# Substitutions in an antibody Fv against a cold-shock domain

## The covered surface

The binder covers a face of a cold-shock domain (CSD)-containing protein from Pseudomonadota, where β-strands display a cluster of aromatic side chains bordered by lysines and other polar residues. The binder is an antibody Fv. Its residues are marked VH or VL, and numbering is sequential along each chain, not by an antibody scheme.

Target sequence: MRGSIKWYDDKKGYGFITSASAGEKDVFLHRSAVISAGLPDVREGQEVIYDFVKNESTGKYSAENIKLV

Starting design: VH: QVQLVQSGAEVKKPGASVKVSCKASGYTFTNYAIHWVRQAPGQGLEWVGWIIPRYDYSFYAQKFRGRVTMTRDTSISTAYMELSRLRSDDTAVYYCARELHPLDLETIGYWGRGTLVTVSS VL: QAVLTQPPSVSGAPGQRVTISCTGSSSKIWEGSSFHWYQQLPGTAPKLLIYGNNNRPSGVPDRFSGSKSGTSASLAITGLQAEDEADYYCQSYDDGDLQSVFGGGTQLTVL

Here is the predicted structure of the unmutated complex.
């Protein structure tokens, strides 16, 4: 999946990604995914590749395996 | 001034579902998360989950996953909580509440008056 | 296992000072967390009393104060009045698990 960081706030611990696919919902991004990618932070407008993953324990979709483009 | 007006009391049988509404006014509905918190008779407050109306994204306490759904209709500034497969220990007052600060998800600032849901056989 | 523990009840005479404790079960989760307090008068919805450990919303008297030490928080009420008789809840937020947690509540009796 491709998208761009819509916003991310490290104090709040989350943000959203705008999907590159037209008509798709914004994708939830948690701090844990940013840390797991080895990124110190992410900022509005950065282009990313990510997996759209359902967490089985929560049943909720979020961005995982994020890479800057 | 912030107001959260909830739907009226409900009486349900075990196995049924209930959908409680929470109509917001006095602020921009899409700027703030709505929490749902319940209180069984004589018991303490129990957090059920939150929804972020702008993104239609919700997150639930583990106890309720698989049984609760939180939705909203931004055209009428209304949040909803639906709880399915009801059982007698779901009898409680269900509150909607708006967070104090935009999208921090942490502080609950403004509370509705609550909706009593009674589950009895 | 994010749990906040409060005493079930406290009491005091008019004019006295009482404190209500709120103790977190896991030091790692609560070390960086803020604690919030709610007053619930009989038959009413909860009302925000203290937020961010020690901030009072407009309309809350200064005889209510809050503090945090490590993973524990305390609500202090000075000049105790009959109208303070209520249930009091602490609450915090675990941003690692995206969850709010309430304490079990404390029933304050004014004798």

All structures and effects described here are computed predictions, not measurements.

In the starting model, CDR-H2 lies across target Trp7, Tyr14, Phe16 and Phe28 and reaches Lys25 and Lys60. CDR-H3 meets target Trp7, Lys12 and Tyr14, while CDR-L3 meets Phe28, His30 and Arg31. Each step modifies the working design, meaning the best design so far, and is compared with it.

## The CDR-H3 edge

Step 1 makes VH L103M in CDR-H3. The leucine rests against target Trp7 and forms a backbone hydrogen bond to Tyr14. The prediction for this substitution is that binding is essentially flat, and it is not kept. Methionine makes the same contacts, which suggests that either flexible, nonpolar side chain can cover the indole ring.

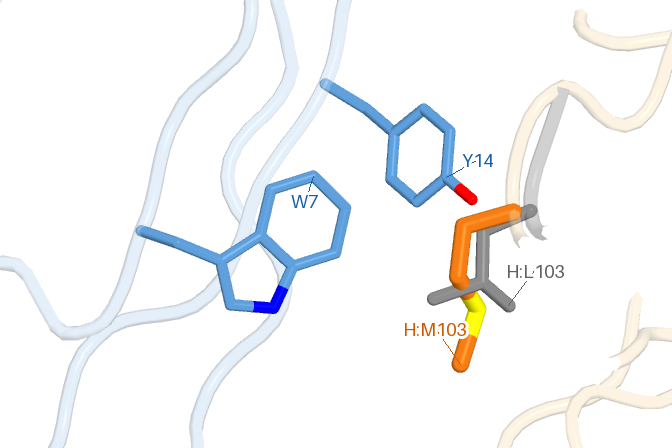
VH L103M beside target Trp7 and Tyr14, with the old side chain in gray, the new one in orange and target residues in blue. Throughout, dashed lines are the polar contacts of just the one model drawn; a bond that most other predictions lack is treated as absent in the text.

Step 2 makes VH D104Y, replacing an aspartate that only grazes target Lys12. The modelled interaction loses much of its strength against the working design. The variant cannot be placed reliably on the target, so its contacts are unknown. A large ring may be hard to accommodate at this point in the loop.

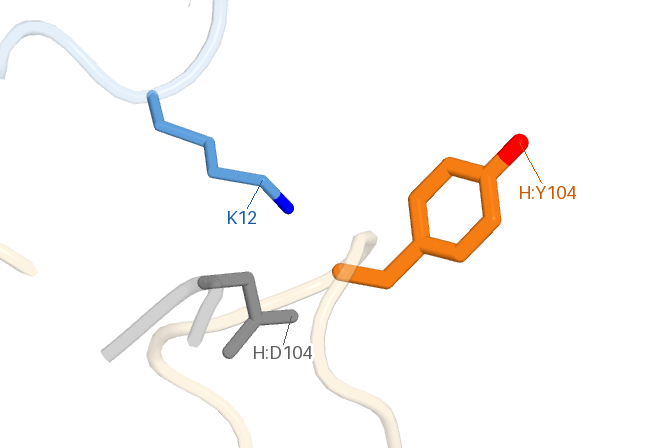
VH D104Y laid onto the earlier design's pose, with target Lys12.

## The aromatic face and its flanking lysines

Step 3 combines VH Y57E and VH D104Q. VH Tyr57, in CDR-H2, lies against target Phe16 and Phe28 and hydrogen-bonds to the backbone of Tyr61, while VH Asp104 brushes Lys12. With the working design as the baseline, the pair sharply lowers predicted affinity. No dependable binding geometry emerges. A carboxylate is chemically a poor partner for phenyl rings, but this step cannot apportion the loss between the substitutions.

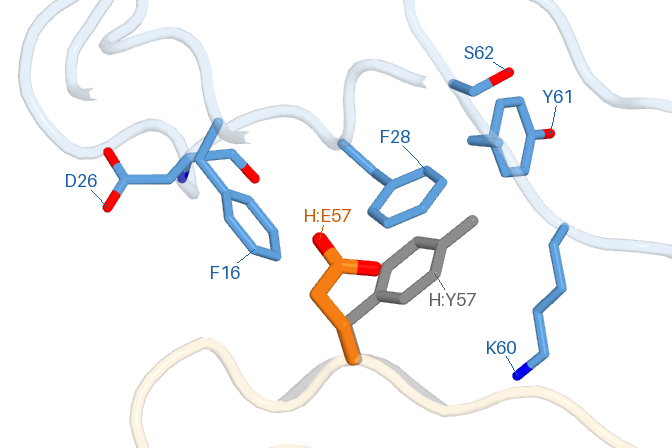
VH Y57E laid onto the earlier design's pose, among target residues including Phe16, Phe28 and Tyr61.

Step 4 makes VH Y57S alone, changing the same tyrosine over target Phe16 and Phe28. Here the computed call is that binding is far down. The model again fails to settle on a complex. Serine retains a hydroxyl but probably can neither cover the phenylalanines nor reach the backbone of target Tyr61. Losing the ring could therefore be enough to explain step 3 as well.

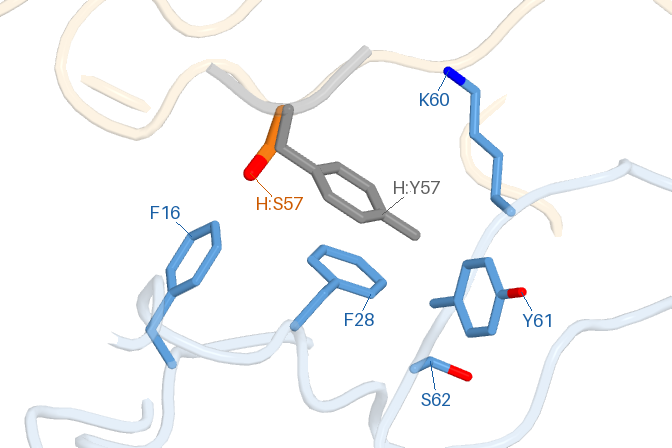
VH Y57S laid onto the earlier design's pose, with target Phe16, Phe28, Lys60, Tyr61 and Ser62.

Step 5 makes VH Y55G. This CDR-H2 tyrosine contacts target Lys6, Trp7, Phe16 and Asp26 and forms a hydrogen bond to Trp7. The variant's interaction is predicted to be far weaker than that of the working design. Its position on the target is uncertain. Glycine removes the whole side chain and loosens the backbone, so both lost packing and a more mobile loop are plausible causes.

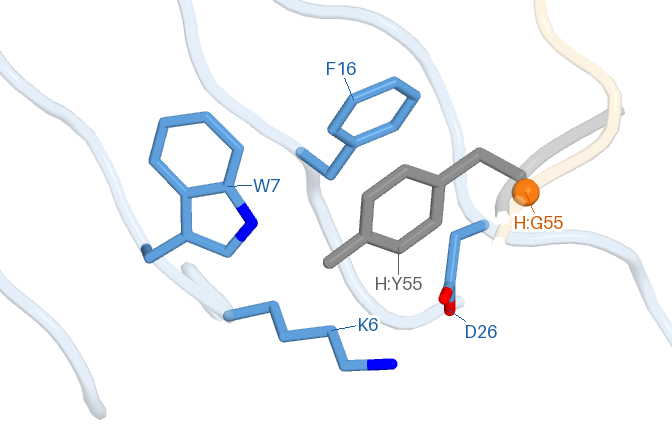
VH Y55G laid onto the earlier design's pose, with target Lys6, Trp7, Phe16 and Asp26.

Step 6 makes VL L98V in CDR-L3, where leucine sits against target Phe28 and His30. Relative to the working design, the substitution greatly lowers expected affinity. Valine still touches both residues, so the contacts alone do not explain the loss. Its shorter, β-branched side chain may fit the rings less closely.

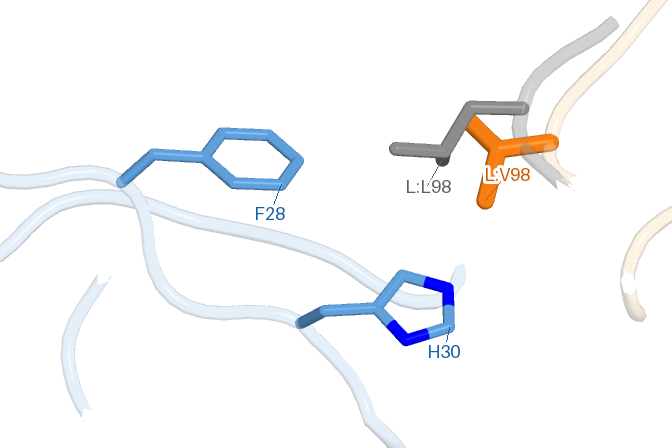
VL L98V beside target Phe28 and His30.

Step 7 pairs VH S58D with VH L103E. The CDR-H2 serine hydrogen-bonds to target Lys60 through both backbone and side chain, and the leucine covers Trp7 while its backbone bonds to Tyr14. The prediction for the pair is that binding is steeply down, so the starting sequence remains the working design.

VH Asp58 forms a salt bridge with target Lys60. VH Glu103 keeps the leucine's contacts and adds packing and a salt bridge with Lys12. Elsewhere, VH Tyr55 loses its packing against Trp7, as does VH Tyr60 against Lys60. The new ion pairs may not repay the desolvation of their charges and the disturbed packing, although neither substitution can be blamed individually.

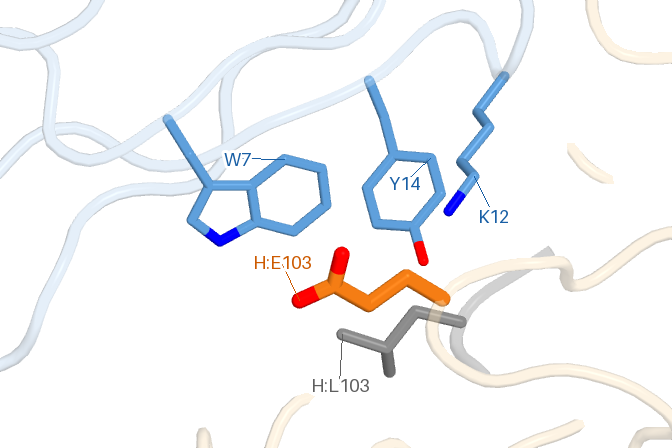
VH L103E beside target Trp7, Lys12 and Tyr14.

## CDR-L1 and CDR-H3

Step 8 combines VH L103M with VL F35V. The leucine contacts target Trp7 and Tyr14 as before, whereas the CDR-L1 phenylalanine has no persistent contact with the target. The modelled interaction gains strength over the working design, and both substitutions are carried forward.

Methionine preserves the leucine's contacts, valine makes no lasting contact, and the backbone hydrogen bond from VH Pro102 to target Lys12 disappears. Because VH L103M alone is neutral, the gain points to VL F35V, either by itself or together with the methionine. The contacts do not explain it, though a smaller residue might let nearby loops settle differently.

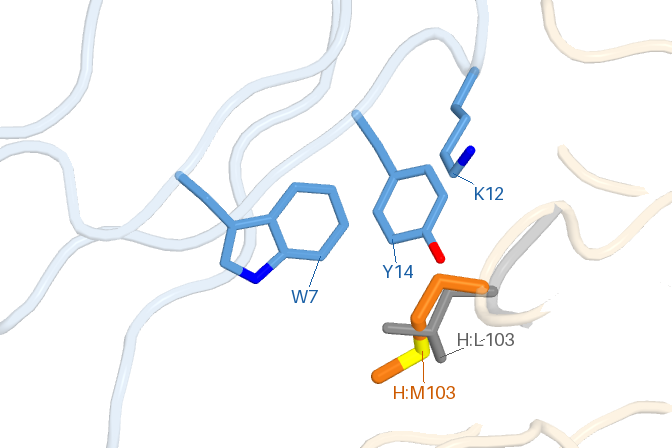
VH L103M with target Trp7, Lys12 and Tyr14.

Step 9 makes VL K28D, reversing the charge of a CDR-L1 residue that does not engage the target. The substitution keeps predicted affinity near the baseline of the working design and is not retained. Aspartate is likewise without a target partner, so the charge at this position appears to matter little.

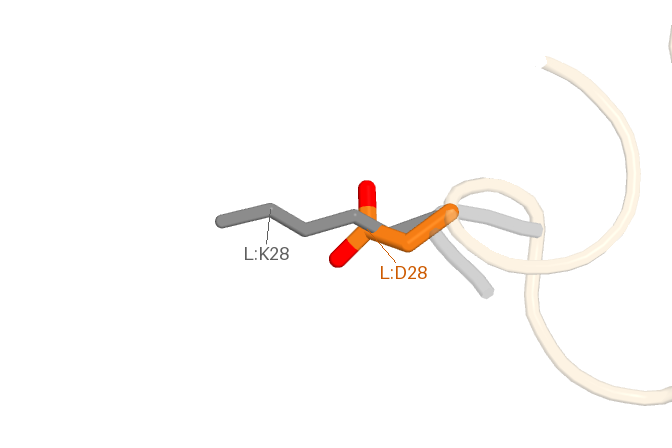
VL K28D, with no target residue close enough to be drawn.

Step 10 makes VH D104N, where the aspartate now lightly touches target Lys12 and Tyr14. The computed call is that binding is down, and the aspartate stays. Asparagine makes the same marginal contacts, and the backbone hydrogen bond from VH Pro102 to Lys12 returns. These contacts do not account for the decline, but they show that regaining a hydrogen bond need not improve a design.

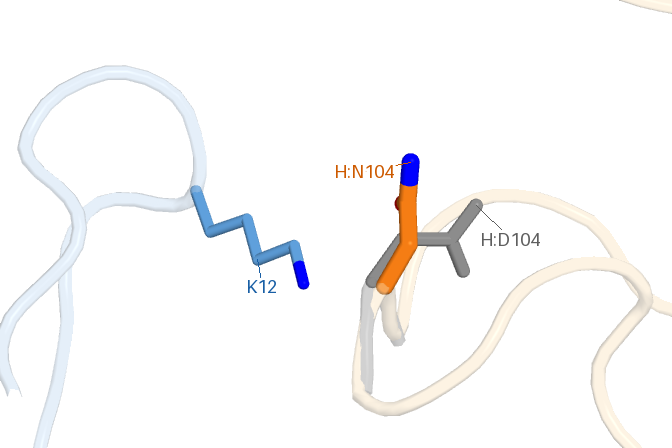
VH D104N beside target Lys12.

## The light-chain loops and the heavy-chain contacts

Step 11 combines VL G96S and VL L98Y in CDR-L3. The glycine skims target His30, and the leucine lies against Phe28 and His30. The variant's predicted interaction loses a great deal of strength against the working design. Serine and tyrosine touch the same residues as their predecessors, leaving the cause unresolved. Together with step 6, the result could reflect a preference for leucine's shape at VL 98, but replacing the glycine might also strain the loop.

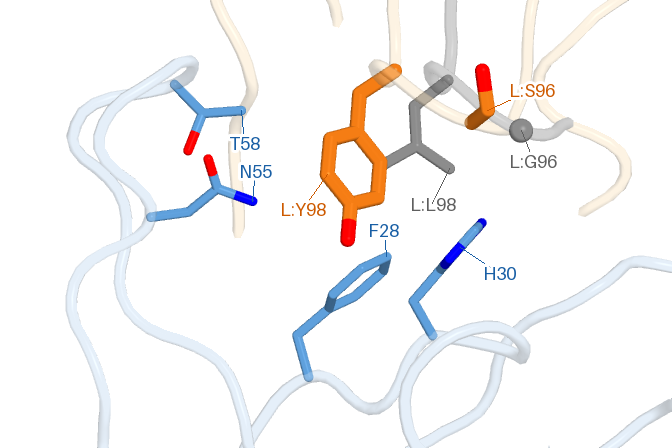
VL L98Y and VL G96S with target Phe28, His30, Asn55 and Thr58.

Step 12 makes VL W30L, replacing a CDR-L1 tryptophan that has no stable target contact. With the working design as the baseline, the substitution raises predicted affinity, and it is carried forward. Leucine makes no stable contact either, so the effect is presumably indirect. As in step 8, a CDR-L1 aromatic gives way to a smaller aliphatic residue, perhaps easing the arrangement of the loops that do meet the target.

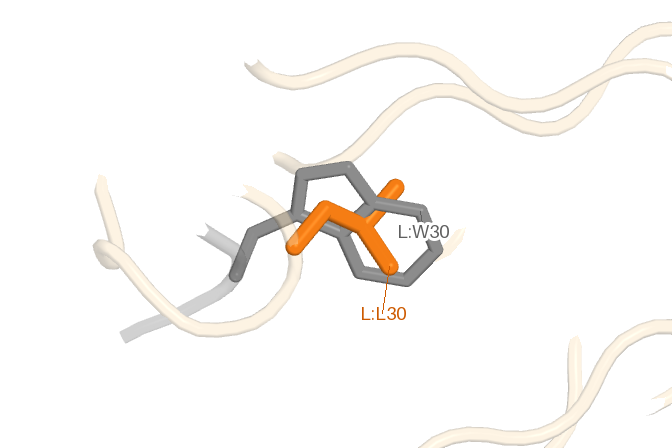
VL W30L, with no target residue near enough to be shown.

Step 13 pairs VH Y55N with VL D95M. In the working design, the tyrosine rests against target Lys6, Phe16 and Asp26 and hydrogen-bonds to Trp7. The CDR-L3 aspartate forms a salt bridge with target Arg31 and a backbone hydrogen bond to His30. The prediction is that binding is far down, and the pair is discarded. No trustworthy model of the complex results. Removing the ring echoes step 5, and methionine cannot form an ion pair with arginine, so either substitution or both could be responsible.

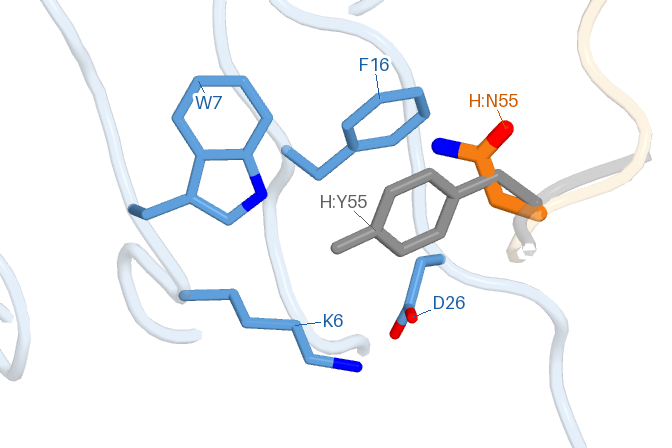
VH Y55N laid onto the earlier design's pose, with target Lys6, Trp7, Phe16 and Asp26.

Step 14 makes VH D104S, again at the aspartate that grazes target Lys12 and Tyr14. The modelled interaction gains strength over the working design, and serine is adopted. It touches those residues just as lightly, and the backbone hydrogen bond from VH Pro102 to Lys12 is restored.

Neither that bond nor removal of the charge is a sufficient explanation, since asparagine achieves both and fares worse. Small size may be what suits this position, which also fits the tyrosine result, although these variants are made in different working designs.

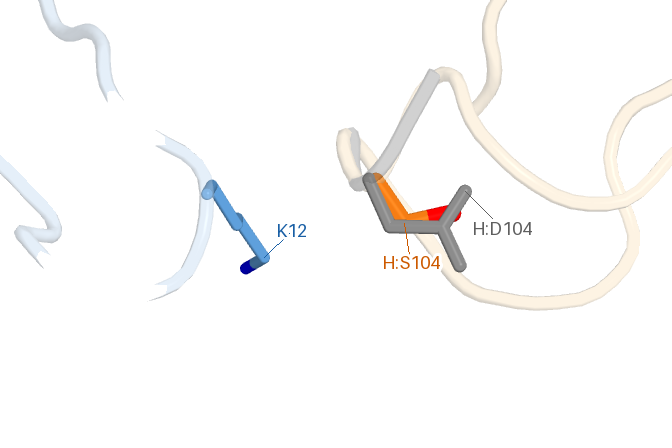
VH D104S beside target Lys12.

Step 15 makes VL G96D at the glycine that just reaches target His30. Expected affinity stays at about the level of the working design, and glycine is kept. The aspartate adds a backbone hydrogen bond to His30 and a salt bridge with target Arg31. That arginine already pairs with VL Asp95, so another carboxylate may gain little more than it pays in lost hydration.

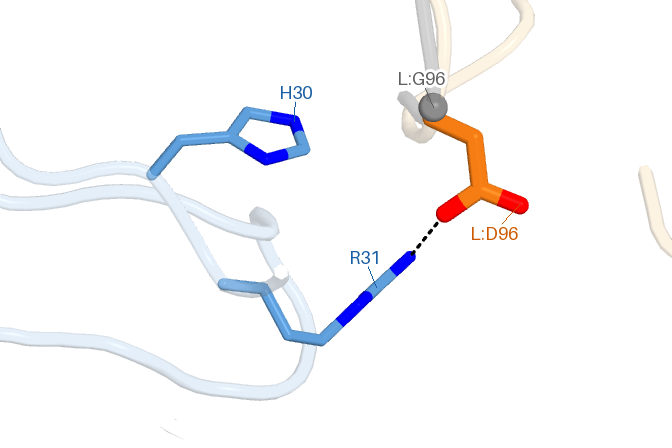
VL G96D beside target His30 and Arg31.

Step 16 makes VL E31A, shortening a CDR-L1 glutamate that has no consistent target partner. The computed call is that binding is flat, and the working design stands. Alanine also has no partner, and the backbone hydrogen bond from VH Pro102 to target Lys12 is lost, again suggesting that this bond contributes little.

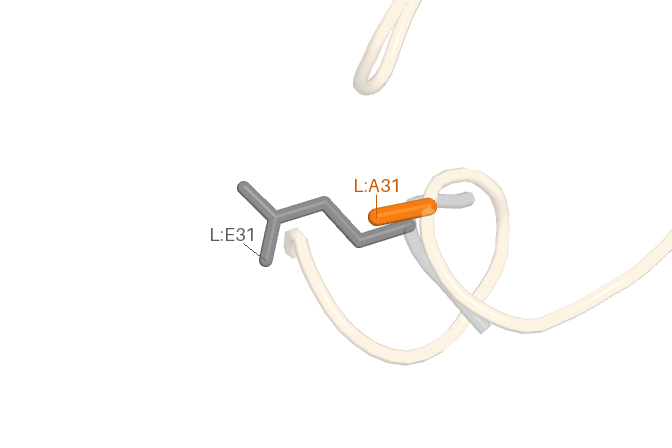
VL E31A, with no target residue within drawing distance.

## The interface as a whole

The best design overall is the one from step 14, carrying VH L103M, VH D104S, VL W30L and VL F35V. Its predicted binding is far better than that of the starting design, and its interface is modelled with confidence. Its principal contacts are the same as at the start, so the improvement probably reflects subtler changes in fit or loop conformation.

Final design: VH: QVQLVQSGAEVKKPGASVKVSCKASGYTFTNYAIHWVRQAPGQGLEWVGWIIPRYDYSFYAQKFRGRVTMTRDTSISTAYMELSRLRSDDTAVYYCARELHPMSLETIGYWGRGTLVTVSS VL: QAVLTQPPSVSGAPGQRVTISCTGSSSKILEGSSVHWYQQLPGTAPKLLIYGNNNRPSGVPDRFSGSKSGTSASLAITGLQAEDEADYYCQSYDDGDLQSVFGGGTQLTVL

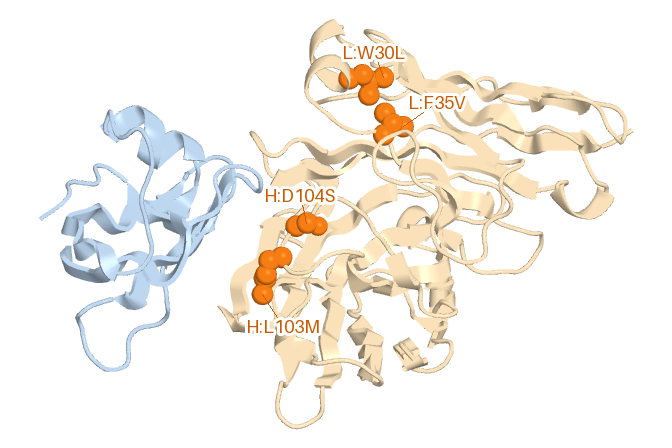
The whole final complex, with the target in pale blue, the binder in pale orange and the side chains that differ from the start as orange spheres.

The predictions favor a binder that keeps the target's aromatic face closely covered. Tyrosines at VH 55 and VH 57 combine broad packing with hydrogen bonds, leucine at VL 98 suits target Phe28 and His30, and either leucine or methionine at VH 103 serves against Trp7. VH Ile52 and VH Leu105 add nonpolar cover for Tyr14. Around the rim, VH Asp56, VH Ser58 and VL Asp95 meet target Lys25, Lys60 and Arg31, respectively. None of these last five binder positions is varied alone, so their individual importance is uncertain.

Outside that core, the predictions favor a small serine at VH 104 over aspartate, asparagine or tyrosine, and aliphatic residues over aromatics at VL 30 and VL 35. They argue against removing the ring of VH Tyr55 or VH Tyr57, shortening VL Leu98, or giving up packing to gain salt bridges. Although the rim of this site is rich in basic residues, no variant that adds an ion pair there improves predicted binding.